Researcher: An arginine, one of an adjacent pair on a strand, stands out at this site on UPF0102 protein KS4_31340 from Planctomycetota.

The target is: MKNLLNNLVNKVTDHITNRDTHIHTIGYRGETAATRFLRKNNYRIIRRNLKFRLGEVDILARDPDGQTIVLIEVKSTAAADNAPPPEVHVNHDKQEKLITLAAIIQKKFNLQLHPLRIDVITVTFPDKITAQPTIRHHPNAVEIGQSHWL

The starting minibinder is: MKRADLSDEELVEETFREFEKEYDDYRLLEGFFYYLEQGDPEEALLLAFRDFMEDFAGFLAFSMEQREEERRQ

Predicted structure:
Amino acid sequence: MKNLLNNLVNKVTDHITNRDTHIHTIGYRGETAATRFLRKNNYRIIRRNLKFRLGEVDILARDPDGQTIVLIEVKSTAAADNAPPPEVHVNHDKQEKLITLAAIIQKKFNLQLHPLRIDVITVTFPDKITAQPTIRHHPNAVEIGQSHWL
Amino acid sequence: MKRADLSDEELVEETFREFEKEYDDYRLLEGFFYYLEQGDPEEALLLAFRDFMEDFAGFLAFSMEQREEERRQ
């Protein structure tokens, strides 16, 4: 217990004294915001950052209907980048990976009887540190199709 | 390993071991800094711990559902 507390204090101290580390946290901030958004909308988080040899799933959750399992891809941006609005579209390579990961997850967790869905959540952080990020949820942004691999 | 054969206590223990393997001290820290950007430090710490415990509760709820599913088979 004391070792965990000391480690936390040291990590906080390093974060405060090293300004470059907060840039690394934008991806983690986006996932954290998406997780909180999902919980507010009655999703139940099953796993975060679920890793496989093929790739990773940012968030695995259960839909409020209690049946559908949802793989969520989180896309984070900062408003100060002058970039176009966050693109919801997932490129074809990533789509194929996510569909394959869905099949792997279905087998690993014995979910053959559960509907599966792949969503995208976009998180846009304002340049004001106290303002809430803008979150958009795009259900079924990557379609798996009607059949799944045996 | 068959979840169907585990008691409630055994399931909780096994689920926590799985959670620990996937747990990253950085998750608790990222949660703390997320809330710190939006509020006072004491509240930020409490909310980060709440989220940590909700993460475990989600793991456990899913494990219990898996055990129930296995028991029906």

Modeller: Every structure and outcome here is predicted, and no binding has been measured.

Researcher: Binder Tyr26, in helix 2, has no stable target contact. Is Y26D likely to reinforce the interaction?

Modeller: Yes, greatly, in the prediction. The pose shifts and Asp26 forms a salt bridge with target Lys11, suggesting that an acid suits this spot. This design becomes the baseline.

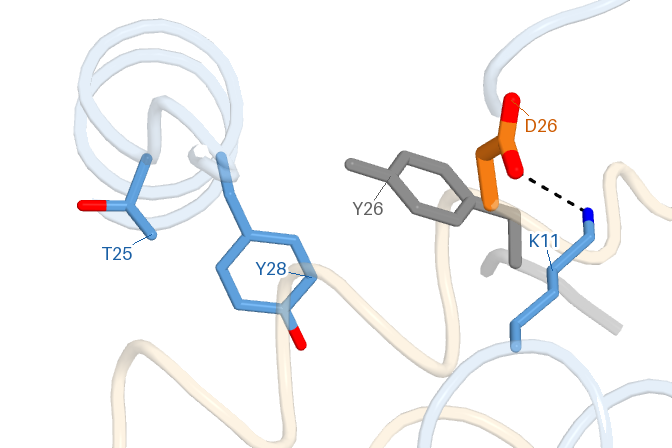
Y26D near target Lys11, Thr25 and Tyr28, with the old side chain gray, the new one orange and target residues blue. Each close-up shows one of several predicted models, with close polar atoms joined by dashes; the text counts only contacts that most of the models share.

Researcher: Binder loop residue Asp24 pairs with target Lys51, while Gln73 has no partner. True or false: D24N with Q73A changes binding very little.

Modeller: False; predicted binding deteriorates. Neither new residue holds the target. The lost charge pair is a plausible cause, though not isolated.

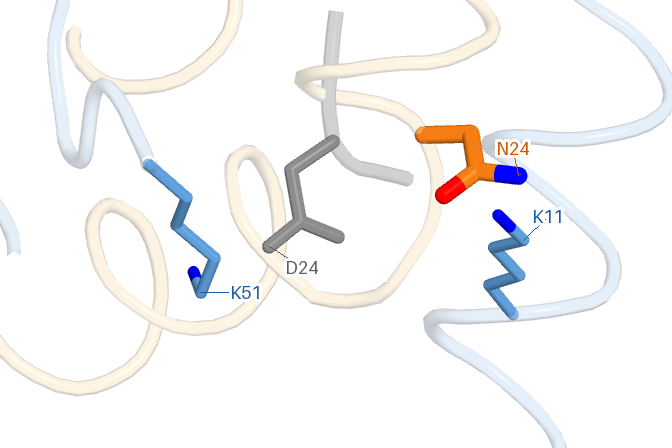
D24N near target Lys11 and Lys51.

Researcher: Binder Glu18 pairs with target Lys108, and Gly31 grazes target Tyr28. Which binds more tightly, E18K with G31F or the baseline?

Modeller: The baseline, by a wide predicted margin. Lys18 finds no partner, Phe31 meets target Thr32 and Arg48, and the pose moves. Charge reversal or added bulk could be responsible.

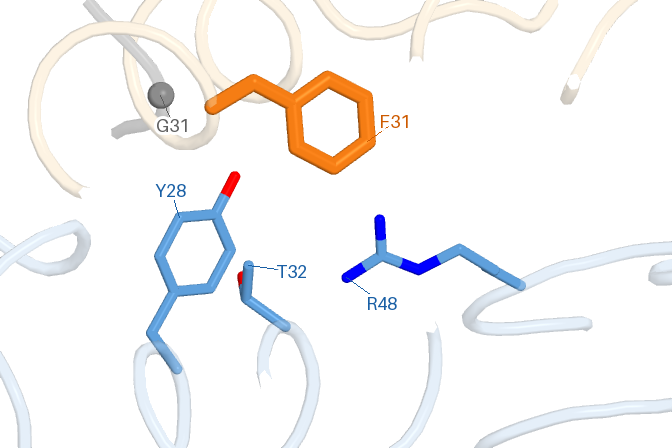
G31F near target Tyr28, Thr32 and Arg48.

Researcher: Binder Glu70, in helix 3, brushes target Asn110. Does E70V reinforce the interaction?

Modeller: No, it likely undermines it. Val70 makes no lasting contact, and so faint an original contact hardly explains the drop.

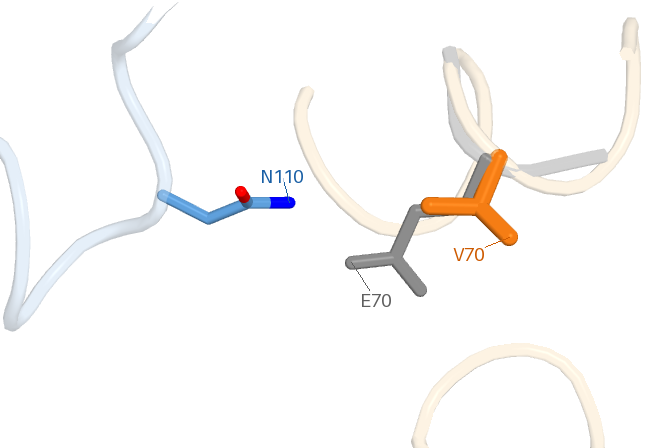
E70V near target Asn110.

Researcher: Binder Phe62 rests against target Ile46, Phe109 and Leu111. True or false: F62W makes little difference.

Modeller: False; modelled binding deteriorates sharply. Trp62 loses Leu111, and binder Gln66 loses its hydrogen bonds to the target backbone. The larger ring probably fits this hydrophobic patch poorly.

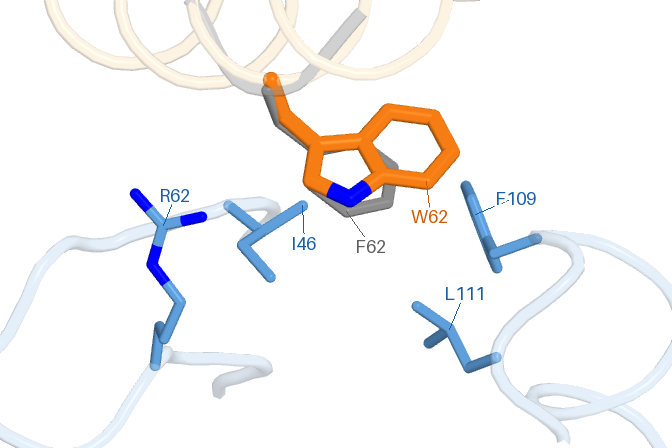
F62W near target Ile46, Arg62, Phe109 and Leu111.

Researcher: Binder Phe16 touches target Met1, while Arg27 lies against target Tyr28 and Asn49 and pairs with target Glu31. Which binds more tightly, F16W with R27N or the baseline?

Modeller: The baseline is expected to. The pose shifts, Trp16 loses contact, and Asn27 meets target Arg48 instead. Either mutation could be the cause.

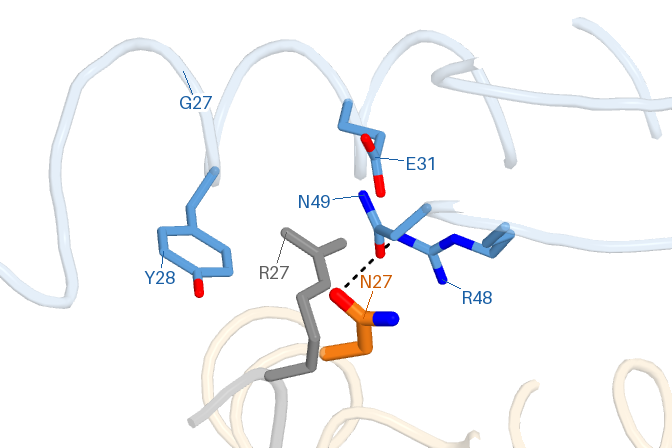
R27N near target Tyr28, Glu31, Arg48 and Asn49.

Researcher: Binder Glu22, in helix 1, forms salt bridges with target Arg47 and Lys108. Is E22T likely to reinforce the interaction?

Modeller: Yes, likely reinforced, and it becomes the baseline. Thr22 hydrogen-bonds to Arg47, nestles against target Leu50 and makes a backbone hydrogen bond with target Lys51. A short polar side chain may let the chains sit closer.

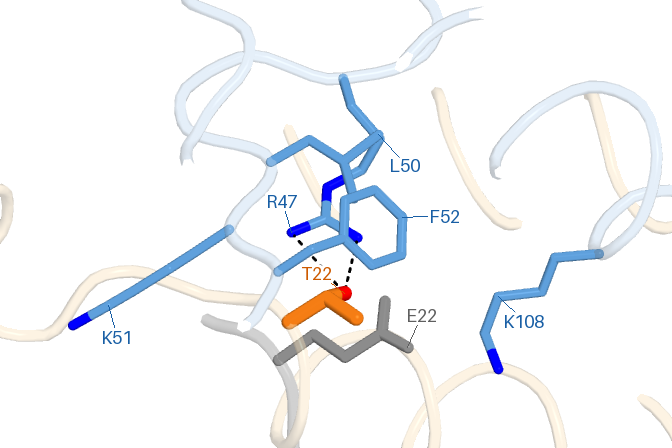
E22T near target Arg47, Leu50, Lys51, Phe52 and Lys108.

Researcher: In helix 3, binder Gly58 skims target Ile45 and Ile46, and Glu65 pairs with target Arg44 and Arg62. True or false: G58A with E65D changes little.

Modeller: False; predicted binding improves, and both join the baseline. Ala58 still only skims, and Asp65 keeps just Arg44, so the contacts don't explain the gain. Alanine may steady the helix, but neither mutation is isolated.

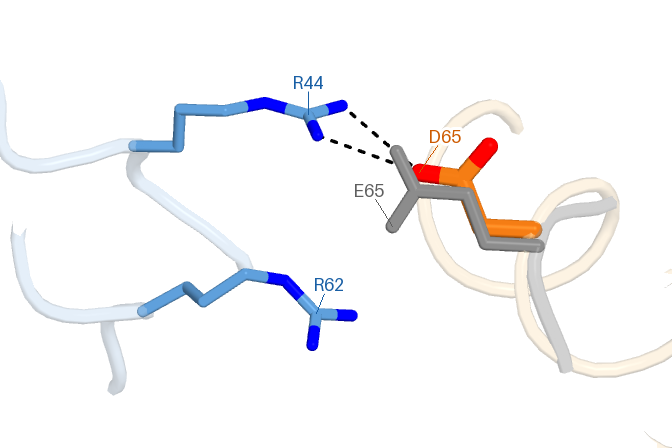
E65D near target Arg44 and Arg62.

Researcher: Binder Glu37, in helix 2, grazes target Thr25. Which binds more tightly, E37Q or the baseline?

Modeller: Neither; they look equivalent in the prediction, so the baseline stays. Gln37 grazes the same residue, and the charge seems dispensable.

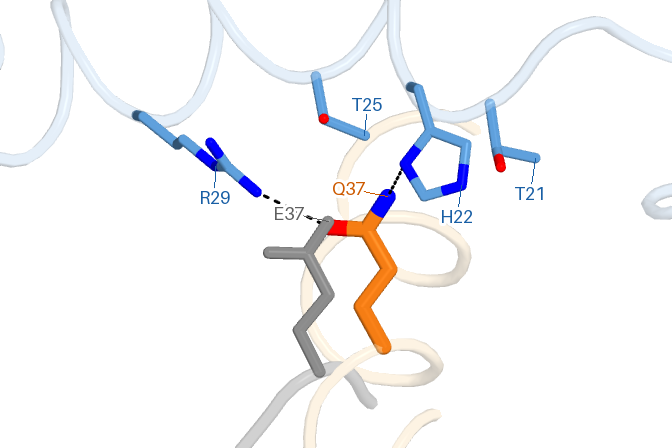
E37Q near target Thr21, His22, Thr25 and Arg29.

Researcher: Binder Phe59 lies against target Arg47 and Phe109, with a backbone hydrogen bond to target Ile46. Binder Glu69 hydrogen-bonds to target His114. Does F59K with E69Q reinforce the interaction?

Modeller: No, it likely undermines it badly, and no reliable placement emerges. Lysine would replace aromatic packing with positive charge beside an arginine, though E69Q may contribute.

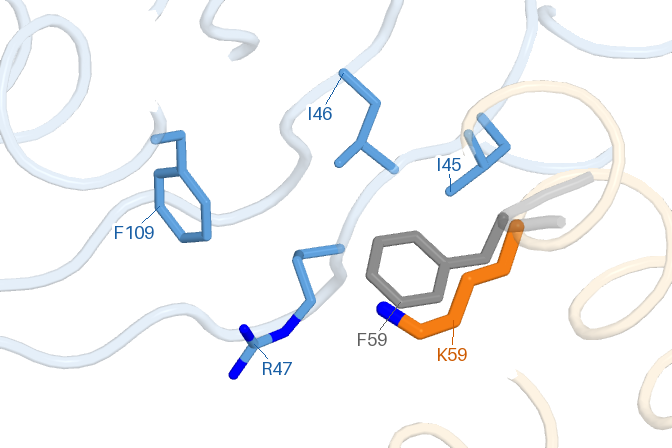
F59K near target Ile45, Ile46, Arg47 and Phe109.

Researcher: Binder Asp55, in helix 3, forms a salt bridge with target Arg48. True or false: D55Q changes binding very little.

Modeller: True, as modelled, so it isn't kept. Gln55 still leans on Arg48, suggesting that a neutral polar group suffices.

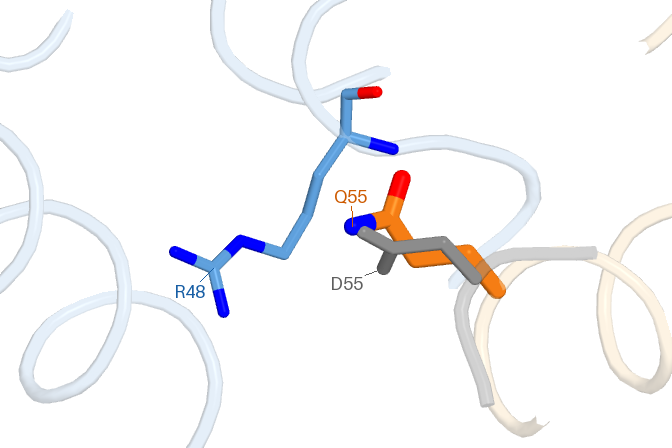
D55Q near target Arg48.

Researcher: Binder Glu69 has that hydrogen bond to target His114. Which binds more tightly, E69P or the baseline?

Modeller: The baseline is predicted to. Pro69 loses the contact, and binder Glu70 loses its hydrogen bond to target Asn110. Proline probably disturbs the end of helix 3.

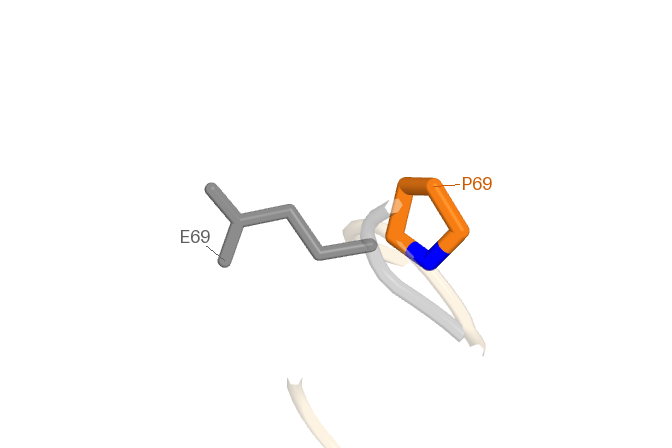
E69P with the old binder laid onto the new pose and no target residue close enough to draw.

Researcher: Binder Glu30, in helix 2, rests on target Tyr28. Does E30S reinforce the interaction?

Modeller: No, it is likely left as is, and so is the baseline. Ser30 only brushes target His24, Thr25 and Tyr28, so the longer side chain apparently adds little.

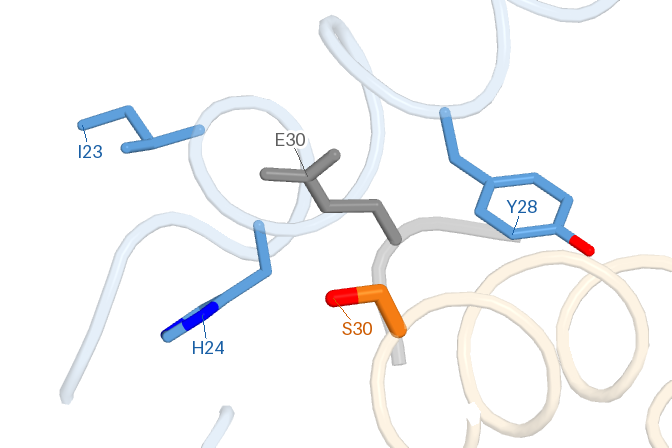
E30S near target Ile23, His24 and Tyr28.

Researcher: Binder loop residue Arg3 hydrogen-bonds to the backbone of target Phe109. True or false: R3F changes binding very little.

Modeller: True in the prediction, and Arg3 stays. Phe3 just grazes Phe109, so that hydrogen bond seems expendable.

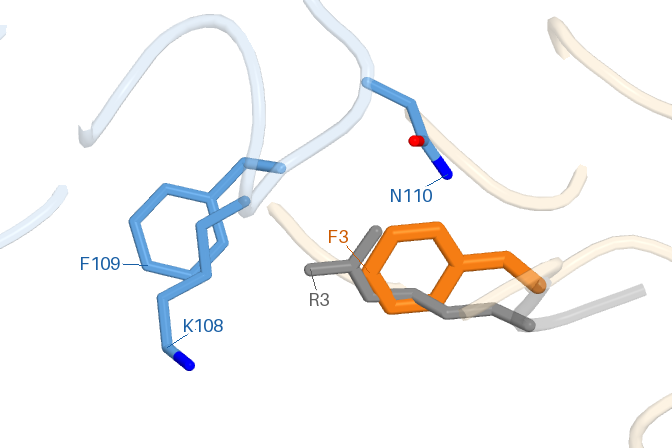
R3F near target Lys108, Phe109 and Asn110.

Researcher: Binder Asp25, in helix 2, hydrogen-bonds to target Asn7. Which binds more tightly, D25I or the baseline?

Modeller: Neither; the predictions are about level, and the baseline holds. Ile25 settles against target Leu4, Asn7 and Leu8, perhaps trading the hydrogen bond for comparable hydrophobic contact.

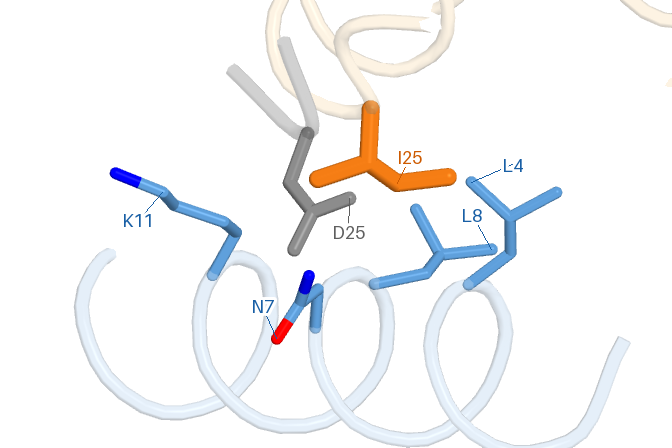
D25I near target Leu4, Asn7, Leu8 and Lys11.

Researcher: Binder Thr22 hydrogen-bonds to target Arg47 and Lys51, and Leu29 sits against target Val12 and Ile23. Does T22P with L29E reinforce the interaction?

Modeller: No, it is likely undermined severely. Pro22 loses contact, and Glu29 meets target Lys11 instead. Proline lacks the hydroxyl and glutamate suits a greasy surface poorly, so either could be responsible.

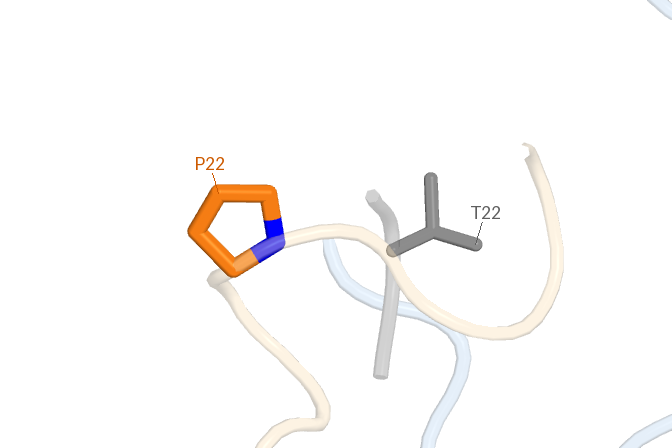
T22P with the old binder laid onto the new pose and no target residue close enough to draw.

Researcher: Binder Thr22 also touches target Leu50 and Phe52. True or false: T22V alone changes little.

Modeller: False; predicted binding deteriorates greatly. Val22 makes no stable contact, and binder Phe59 loses its backbone bond to target Ile46. Valine is nearly threonine's shape, which points to the hydroxyl as essential to this fit.

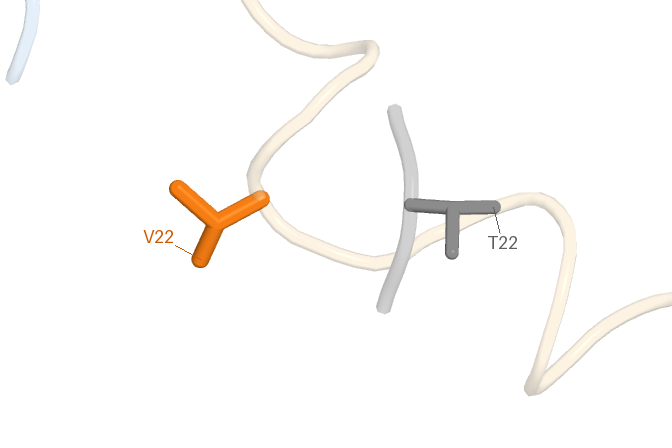
T22V with the old binder laid onto the new pose and no target residue close enough to draw.

Researcher: Binder Asp55 still pairs with target Arg48. Which binds more tightly, D55M or the baseline?

Modeller: The baseline, by far, in the prediction; the variant cannot be placed with confidence. Since glutamine is tolerated, the likely problem is lost polarity more than lost charge.

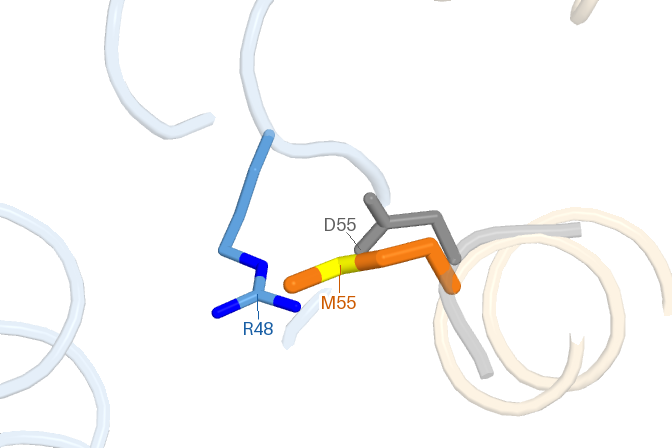
D55M near target Arg48, with the variant laid onto the earlier design's pose.

Researcher: Which design is best overall?

Modeller: The one carrying Y26D, E22T, G58A and E65D, with a confidently modelled interface and far better predicted binding than the start.

Its sequence is: MKRADLSDEELVEETFREFEKTYDDDRLLEGFFYYLEQGDPEEALLLAFRDFMEDFAAFLAFSMDQREEERRQ

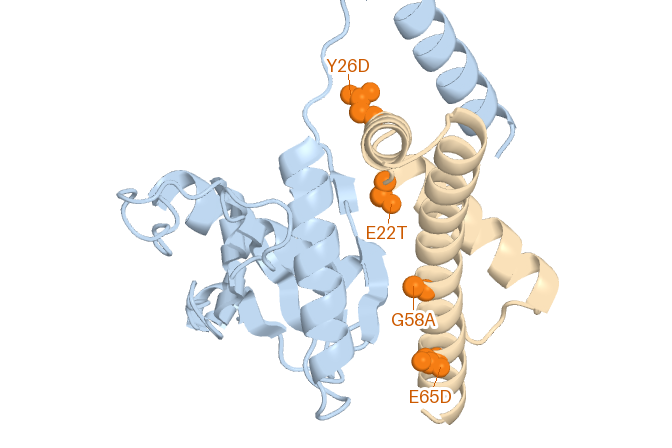
The final complex, with the target pale blue, the binder pale orange and side chains that differ from the start as orange spheres.

Researcher: What does this target want from a binder?

Modeller: The predictions favor polar partners for its basic residues: binder Thr22 with its hydroxyl at target Arg47, Asp26 at target Lys11, and aspartate or glutamine at binder position 55 beside target Arg48. They also favor binder Phe62 on the patch of target Ile46, Phe109 and Leu111.

Evidence from paired mutations is less certain, but supports keeping the binder's acidic Glu18 and Asp24, hydrophobic Leu29 and Phe59, and Ala58 together with Asp65. Binder positions 3, 25, 30 and 37 tolerate the changes tried. The predictions argue against valine at binder positions 22 or 70, methionine at 55, tryptophan at 62 and proline at 69.